# Point mutations in a minibinder against a BrnT family toxin

The starting design was an 86-residue minibinder that set its second and third helices against a mostly helical patch near the N-terminus of a BrnT family toxin from the Terrabacteria group. Every structure and effect described here came from computational prediction, and none was measured.

Target sequence: MEFEWDPAKDALNIEKHGIAFEDAEDVFADPERLAEDSTKPEFGEERRRAIGRLGPNVVTVVFTDRNGRRRIISARRADKHERARYDERSETPT

Starting design: MTLEEAIKAIDYFIEFAKENGLDPPIITFLSRTKEILVNNQDDLLRLAYALSQGALALMREAGVSEENLKIMEEVVEYLKEKKDAQ

Here is the predicted structure of the unmutated complex.
């Protein structure tokens, strides 16, 4: 899987959330990650979310897939509800 | 480019951004990049590189001169080489 991103958004994400998009790639290597529904069509591009591990943290990554590349749009620590859904999935594998 | 030259260039662009009213994130990214270099935080060089790329991208969007963009590109390249040497 090849990843890409806007360098300005990457820098903003580092300042805002402390997470570089290069590190956020690890979420997609988490076999227990939770994939969520695409965004509504009015956004022009389908945006999807993945909730998974980045080191000791559970992180939510917003991304889109286009032309065989995965574009990372944002990455942040999972909120309480996302973390709870992730923990439930980890307890009931597959 | 030396560490001292990179820091001087970053300082110049911080002041340039203030004087020309450029987007505040440019100043934030450069200040954090400078902090990492000045404090020898080698474990954070990947972040400094990413922040410098973000600053460069915003400077391009703002229409900063080609001459200044080339200097900032040298800073970005310096950070890339420094992080790769770790």
């Amino acid at each position: 899987m090849e990843f890409e991103w806007d360098p300005a958004k990457d820098a903003l994400n580092i300042e805002k959330h402390g997470i570089a998009f290069e590190d956020a790639e690890d979420v997609f290597a988490d076999p227990e990650r939770l994939a969520e529904d695409s965004t509504k069509p009015e956004f022009g591009e389908e945006r999807r979310r993945a909730i998974g591990r980045l080191g000791p943290n559970v992180v939510t990554v917003v991304f889109t897939d286009r032309n065989g590349r995965r574009r990372i749009i944002s990455a942040r620590r999972a909120d309480k509800h996302e973390r709870a859904r992730y923990d439930e999935r980890s307890e009931t594998p597959t | 480019m030396t560490l001292e030259e990179a820091i001087k260039a970053i300082d110049y662009f911080i002041e340039f951004a203030k004087e020309n009213g450029l987007d505040p994130p440019i100043i934030t990214f450069l200040s954090r990049t400078k902090e990492i270099l000045v404090n020898n935080q080698d474990d954070l060089l990947r972040l400094a590189y990413a922040l410098s790329q973000g600053a460069l991208a915003l400077m391009r969007e703002a229409g900063v001169s080609e001459e200044n963009l080339k200097i900032m590109e040298e800073v970005v390249e310096y950070l890339k080489e420094k992080k790769d040497a770790q």

On binder helix 2, P25 lay against target L12, T28 against E15, and F29 across A11, L12 and E15, while R32 formed a salt bridge with E15. On helix 3, R46 paired with target E22 and D23. Binder L47 met target I14, L51 covered A11, I14 and E15, and L58 rested on A8. Binder E61 sat near the like charge of target D6. Each variant was made from the best design at that point, called the template.

## R46M

R46M, in helix 3, scored far below the starting design. The arginine had formed salt bridges with target E22 and D23, and with methionine the binder could not be placed reliably. Methionine is long but uncharged, which suggests that this acidic patch needed a positive partner.

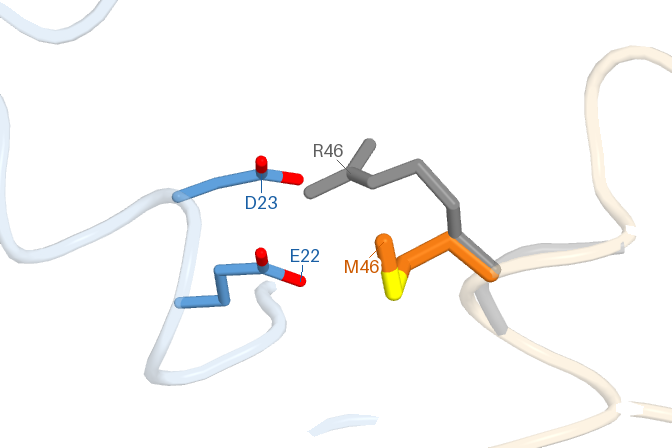
R46M laid onto the earlier design's pose, with the old side chain in gray, the new one in orange, and target E22 and D23 in blue. Each close-up shows one of several predicted models, with close polar atoms joined by dashes; a bond that most other predictions lack is treated as absent in the text.

## P25N

The predicted effect of P25N, in helix 2, was positive, and this variant became the template. Proline had rested against target L12, whereas asparagine only grazed it, so the contacts did not explain the gain. Replacing the rigid proline may have let the backbone settle more favorably.

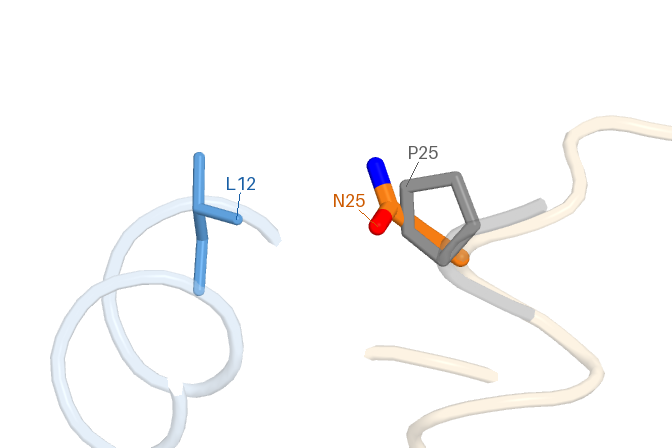
P25N beside target L12.

## L56Y

With L56Y, in helix 3, the modelled interface deteriorated, and the mutation was dropped. Neither side chain made consistent contact with the target. Any cause was probably indirect, such as the larger ring disturbing the binder's own packing.

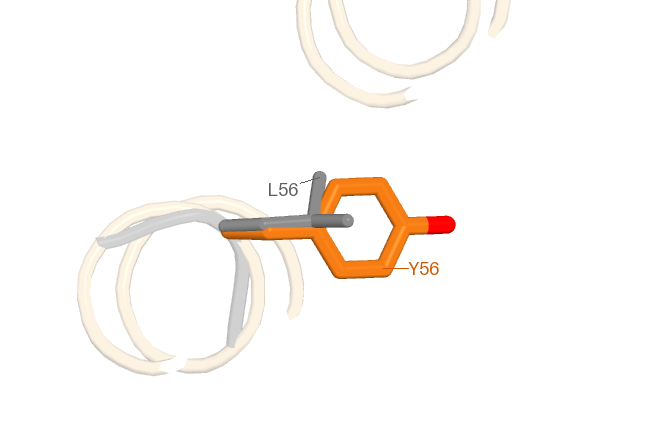
L56Y, with no target residue close enough to be drawn.

## R32E

R32E, in helix 2, was expected to hurt and was not kept. Arginine had lain against target E15 and formed a salt bridge with it, while glutamate put a like charge there. Binder L47 also lost its contact with target I14, so repulsion may have shifted the binder beyond the mutated site.

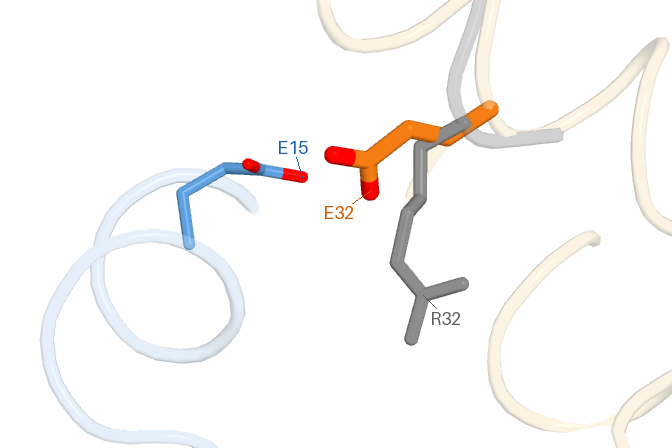
R32E next to target E15.

## L58W

By the model, L58W made the binder far less likely to bind. This helix 3 leucine had rested on target A8, and the tryptophan variant had no dependable bound arrangement. Because alanine barely projects from its helix, a partner must come close, and there was probably too little room for an indole ring.

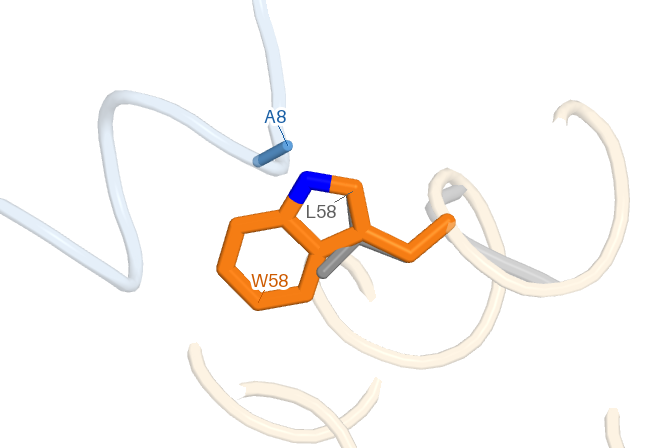
L58W laid onto the earlier design's pose, near target A8.

## L58I

L58I also scored far below the template, so leucine stayed. Isoleucine did not maintain the contact that leucine had made with target A8. The two are the same size, but isoleucine branches nearer the backbone. Taken with the tryptophan result, this suggested that the position required a particular shape as well as hydrophobicity.

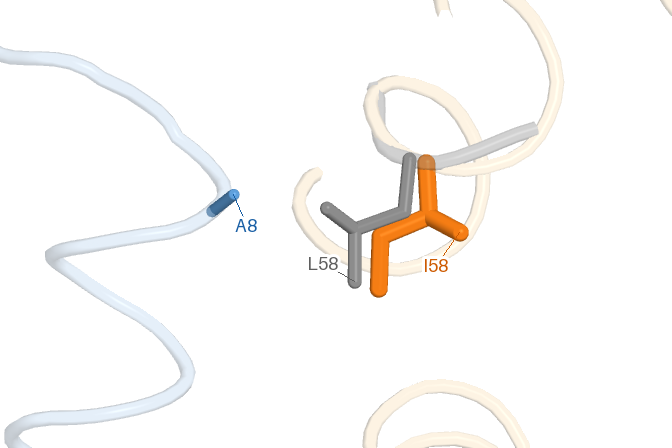
L58I with target A8.

## F29E

F29E, in helix 2, had a strongly negative predicted effect and was discarded. The ring had spanned target A11, L12 and E15, and without it the prediction did not settle on a trustworthy complex. Glutamate presumably left the nonpolar surface poorly covered and brought an unfavorable charge toward E15.

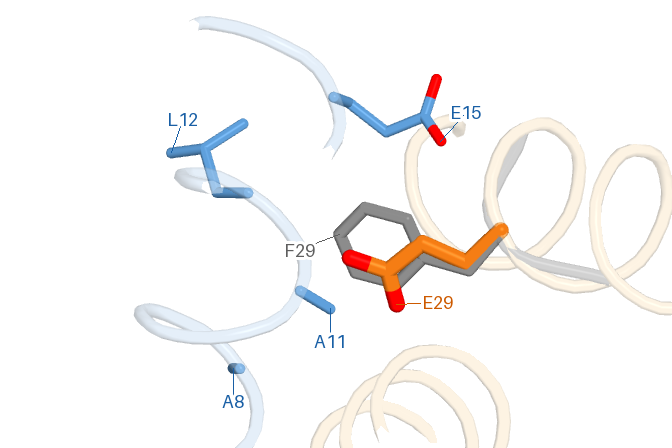
F29E laid onto the earlier design's pose, with target A8, A11, L12 and E15.

## L51F

The modelled interface improved with L51F, in helix 3, making P25N+L51F the template. Phenylalanine kept leucine's contacts with target A11 and I14 but not the one with E15, and binder F29 also lost touch with E15. Since no new partner appeared, the gain may have come from a broad, flat ring fitting the nonpolar A11 and I14 surface better.

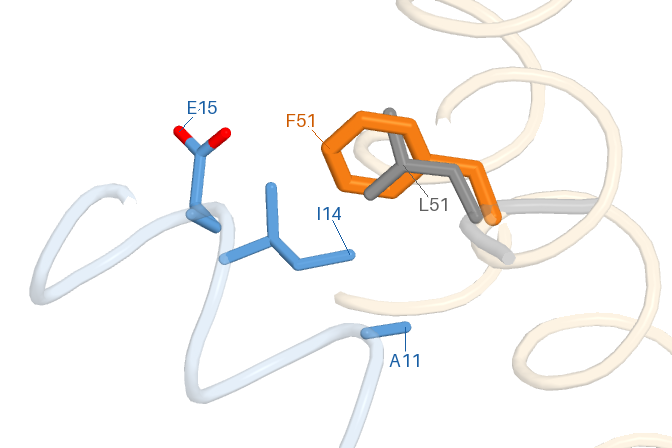
L51F among target A11, I14 and E15.

## F51I

F51I scored below the new template, and phenylalanine was retained. Isoleucine still met target I14 but no longer reached A11. Leucine and phenylalanine had each touched both, so spanning the pair appeared to matter here.

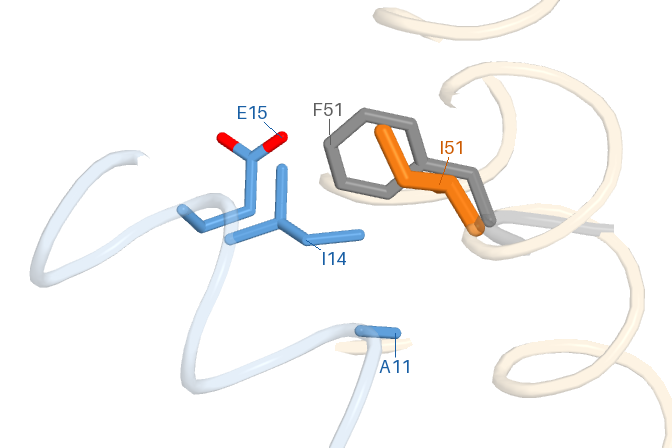
F51I with target A11, I14 and E15.

## N25D

The predicted effect of N25D was neutral, and asparagine remained. Aspartate brushed target L12 as lightly as asparagine had. The two have similar shapes, and the added charge seemed to matter little at this edge of the interface.

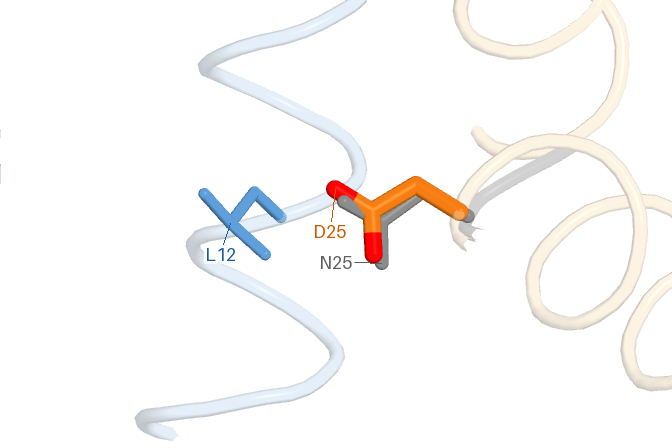
N25D near target L12.

## A57S

A57S, in helix 3, left the modelled interface about as good as before and was not adopted. Alanine had lightly touched target P7 and A8, whereas serine sat more firmly against P7 alone. The added hydroxyl was apparently small enough to fit but offered no clear advantage.

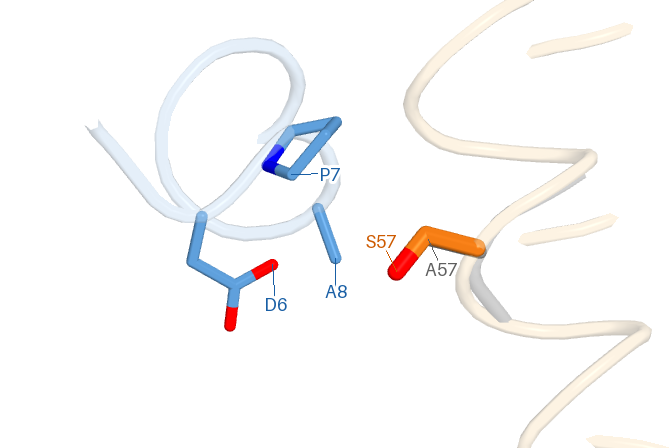
A57S beside target D6, P7 and A8.

## A50L

A50L, in helix 3, scored level with the template, which stayed unchanged. Glancing contacts with target P7, D10, A11 and I14 gave way to firmer packing against I14. The site had room for a larger side chain, but one set of contacts may simply have offset the other.

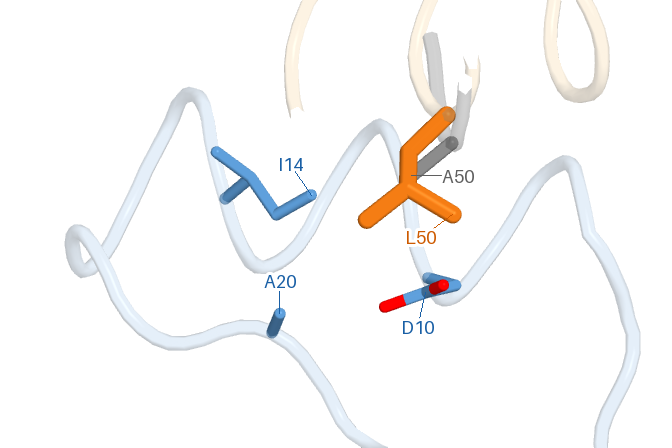
A50L with target D10, I14 and A20.

## G54V

G54V, in helix 3, was expected to hurt badly and was rejected. Glycine had skimmed target P7, A8 and A11, and with valine the binder's placement became uncertain. The lack of a side chain probably allowed the binder and target helices to approach closely, and a branched valine would wedge them apart.

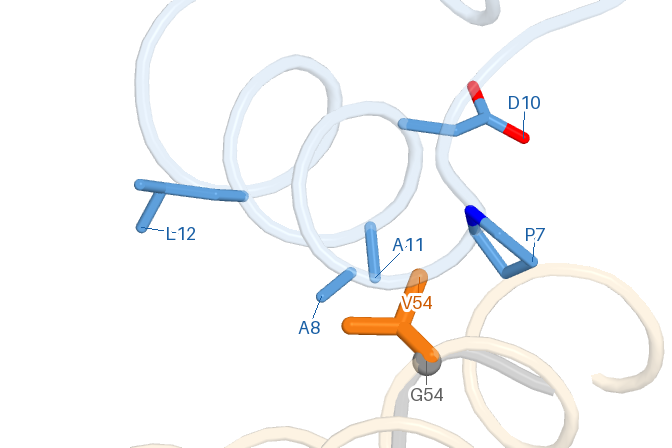
G54V laid onto the earlier design's pose, with target P7, A8, D10, A11 and L12.

## P24K

By the model, P24K left the binder about as likely to bind, and it was not carried forward. Neither proline nor lysine engaged the target consistently from this helix 2 position. Unlike the mutation at neighboring position 25, removing this proline brought no evident benefit.

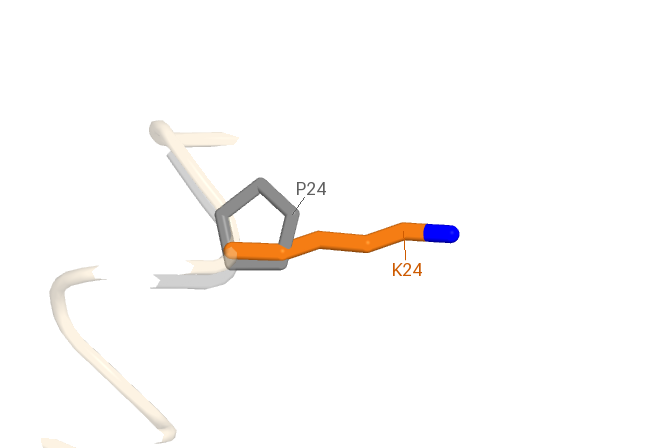
P24K, with no target residue near enough to be shown.

## R32Y

R32Y had a negative predicted effect, so the template kept arginine. Tyrosine lay against target E15 but could not replace the salt bridge, and binder T28 lost its own contact with E15. Packing alone seemed a poor substitute for a complementary charge.

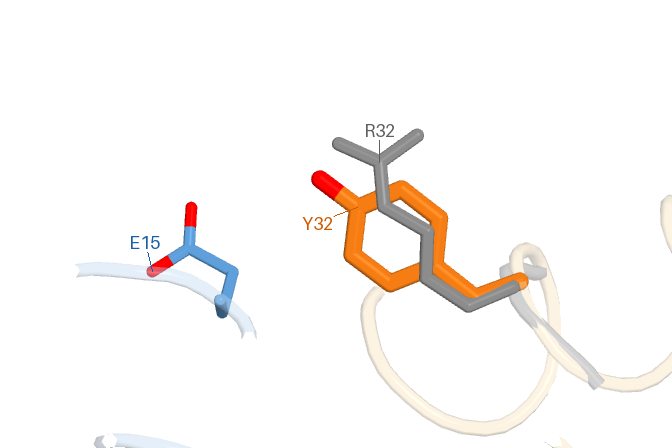
R32Y beside target E15.

## F51Y

F51Y scored about the same as the template and did not replace it. Tyrosine preserved the ring's contacts with target A11 and I14 and added a hydrogen bond to E15. That bond may only have repaid the cost of taking the polar groups out of water, leaving the ring as the feature that mattered.

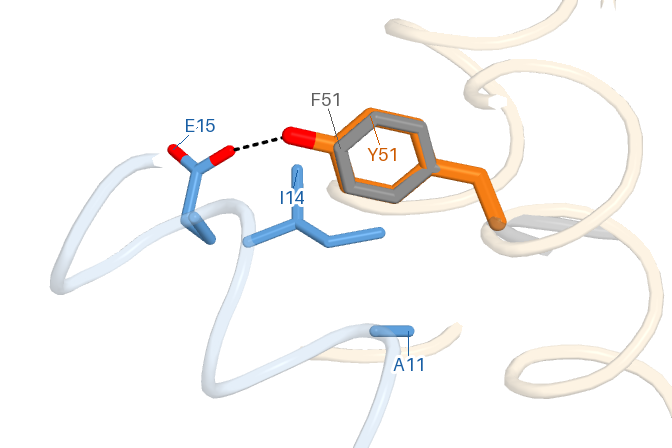
F51Y among target A11, I14 and E15.

## F29D

The modelled interface deteriorated sharply with F29D, which was set aside. In this template the phenylalanine had covered target A11 and L12, and the aspartate variant yielded no reliable binding geometry. As with glutamate, an acidic group appeared ill suited to this hydrophobic surface.

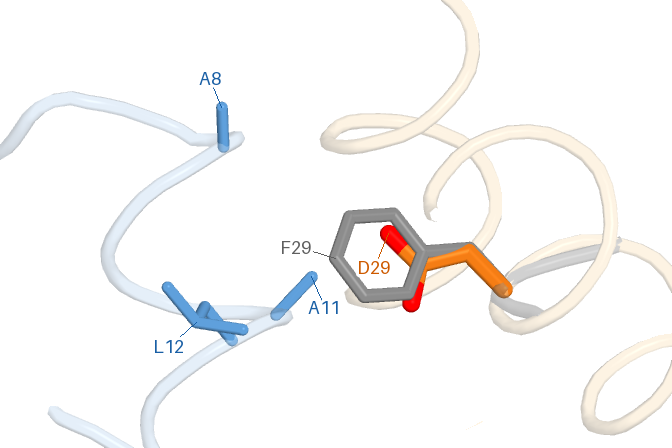
F29D laid onto the earlier design's pose, with target A8, A11 and L12.

## R32K

R32K was expected neither to help nor to hurt, and arginine stayed. Lysine formed a salt bridge with target E15, just as arginine had. Set against the glutamate and tyrosine variants, this pointed to positive charge as the requirement, with either basic residue able to supply it.

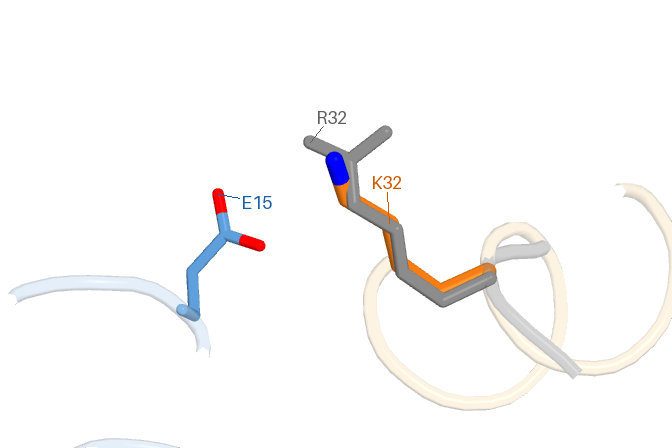
R32K next to target E15.

## D42N

D42N, in a binder loop, had essentially no predicted effect and was not retained. Neither residue held a contact with the target, which probably explains why removing the charge made little difference.

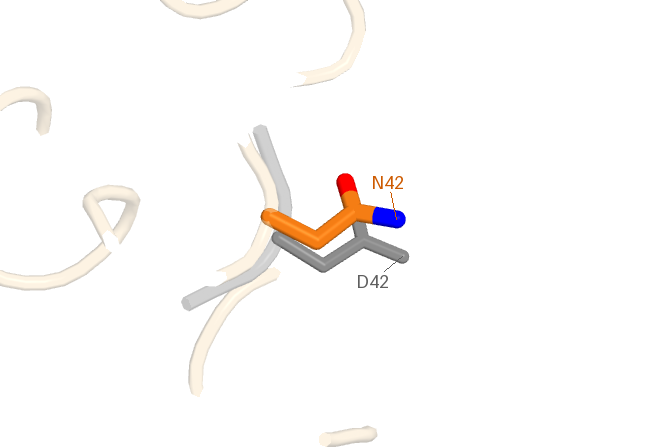
D42N, with no target residue within drawing range.

## P25N+L51F

The best design overall carried P25N+L51F. It scored far above the starting design, and its interface was predicted with confidence.

Final design: MTLEEAIKAIDYFIEFAKENGLDPNIITFLSRTKEILVNNQDDLLRLAYAFSQGALALMREAGVSEENLKIMEEVVEYLKEKKDAQ

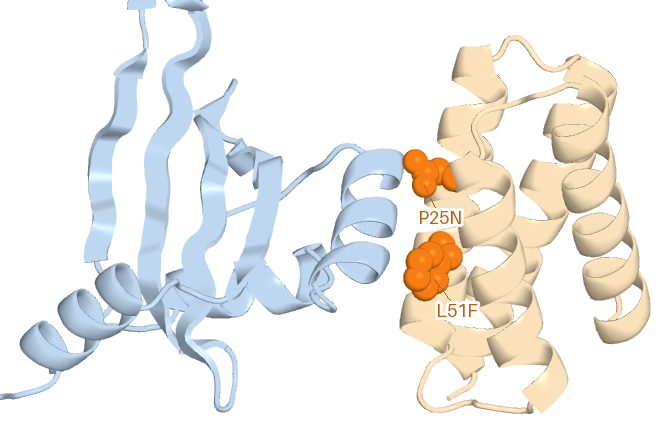
The whole final complex, with the target in pale blue, the binder in pale orange, and the side chains changed by P25N+L51F as orange spheres.

## What the predictions favored for this target

The predictions favored a hydrophobic center over target A8, A11, L12 and I14. Binder F29 covered A11 and L12, and acidic replacements there were very costly. Position 51 did best with an aromatic ring, phenylalanine or tyrosine, across target A11 and I14. Against target A8, leucine at position 58 was far preferable to tryptophan or isoleucine. Binder T28 and L47 also met the target, at E15 and I14 respectively, but were not varied.

Around this center, the predictions favored positive charges facing the target's acids: arginine at position 46 for E22 and D23, and arginine or lysine at position 32 for E15. At position 25, asparagine or aspartate was preferable to proline, for reasons the contacts did not reveal. Binder E61 remained near target D6, and the effect of relieving that like-charge pairing was untested.

The changes to avoid, by the model, were removing or reversing those positive charges, putting an acid at position 29, shortening the reach of position 51, and adding bulk at G54, at least as valine. L56Y was also unfavorable despite having no consistent target contact. Binder positions 24, 42, 50 and 57 tolerated the mutations tried without any predicted gain.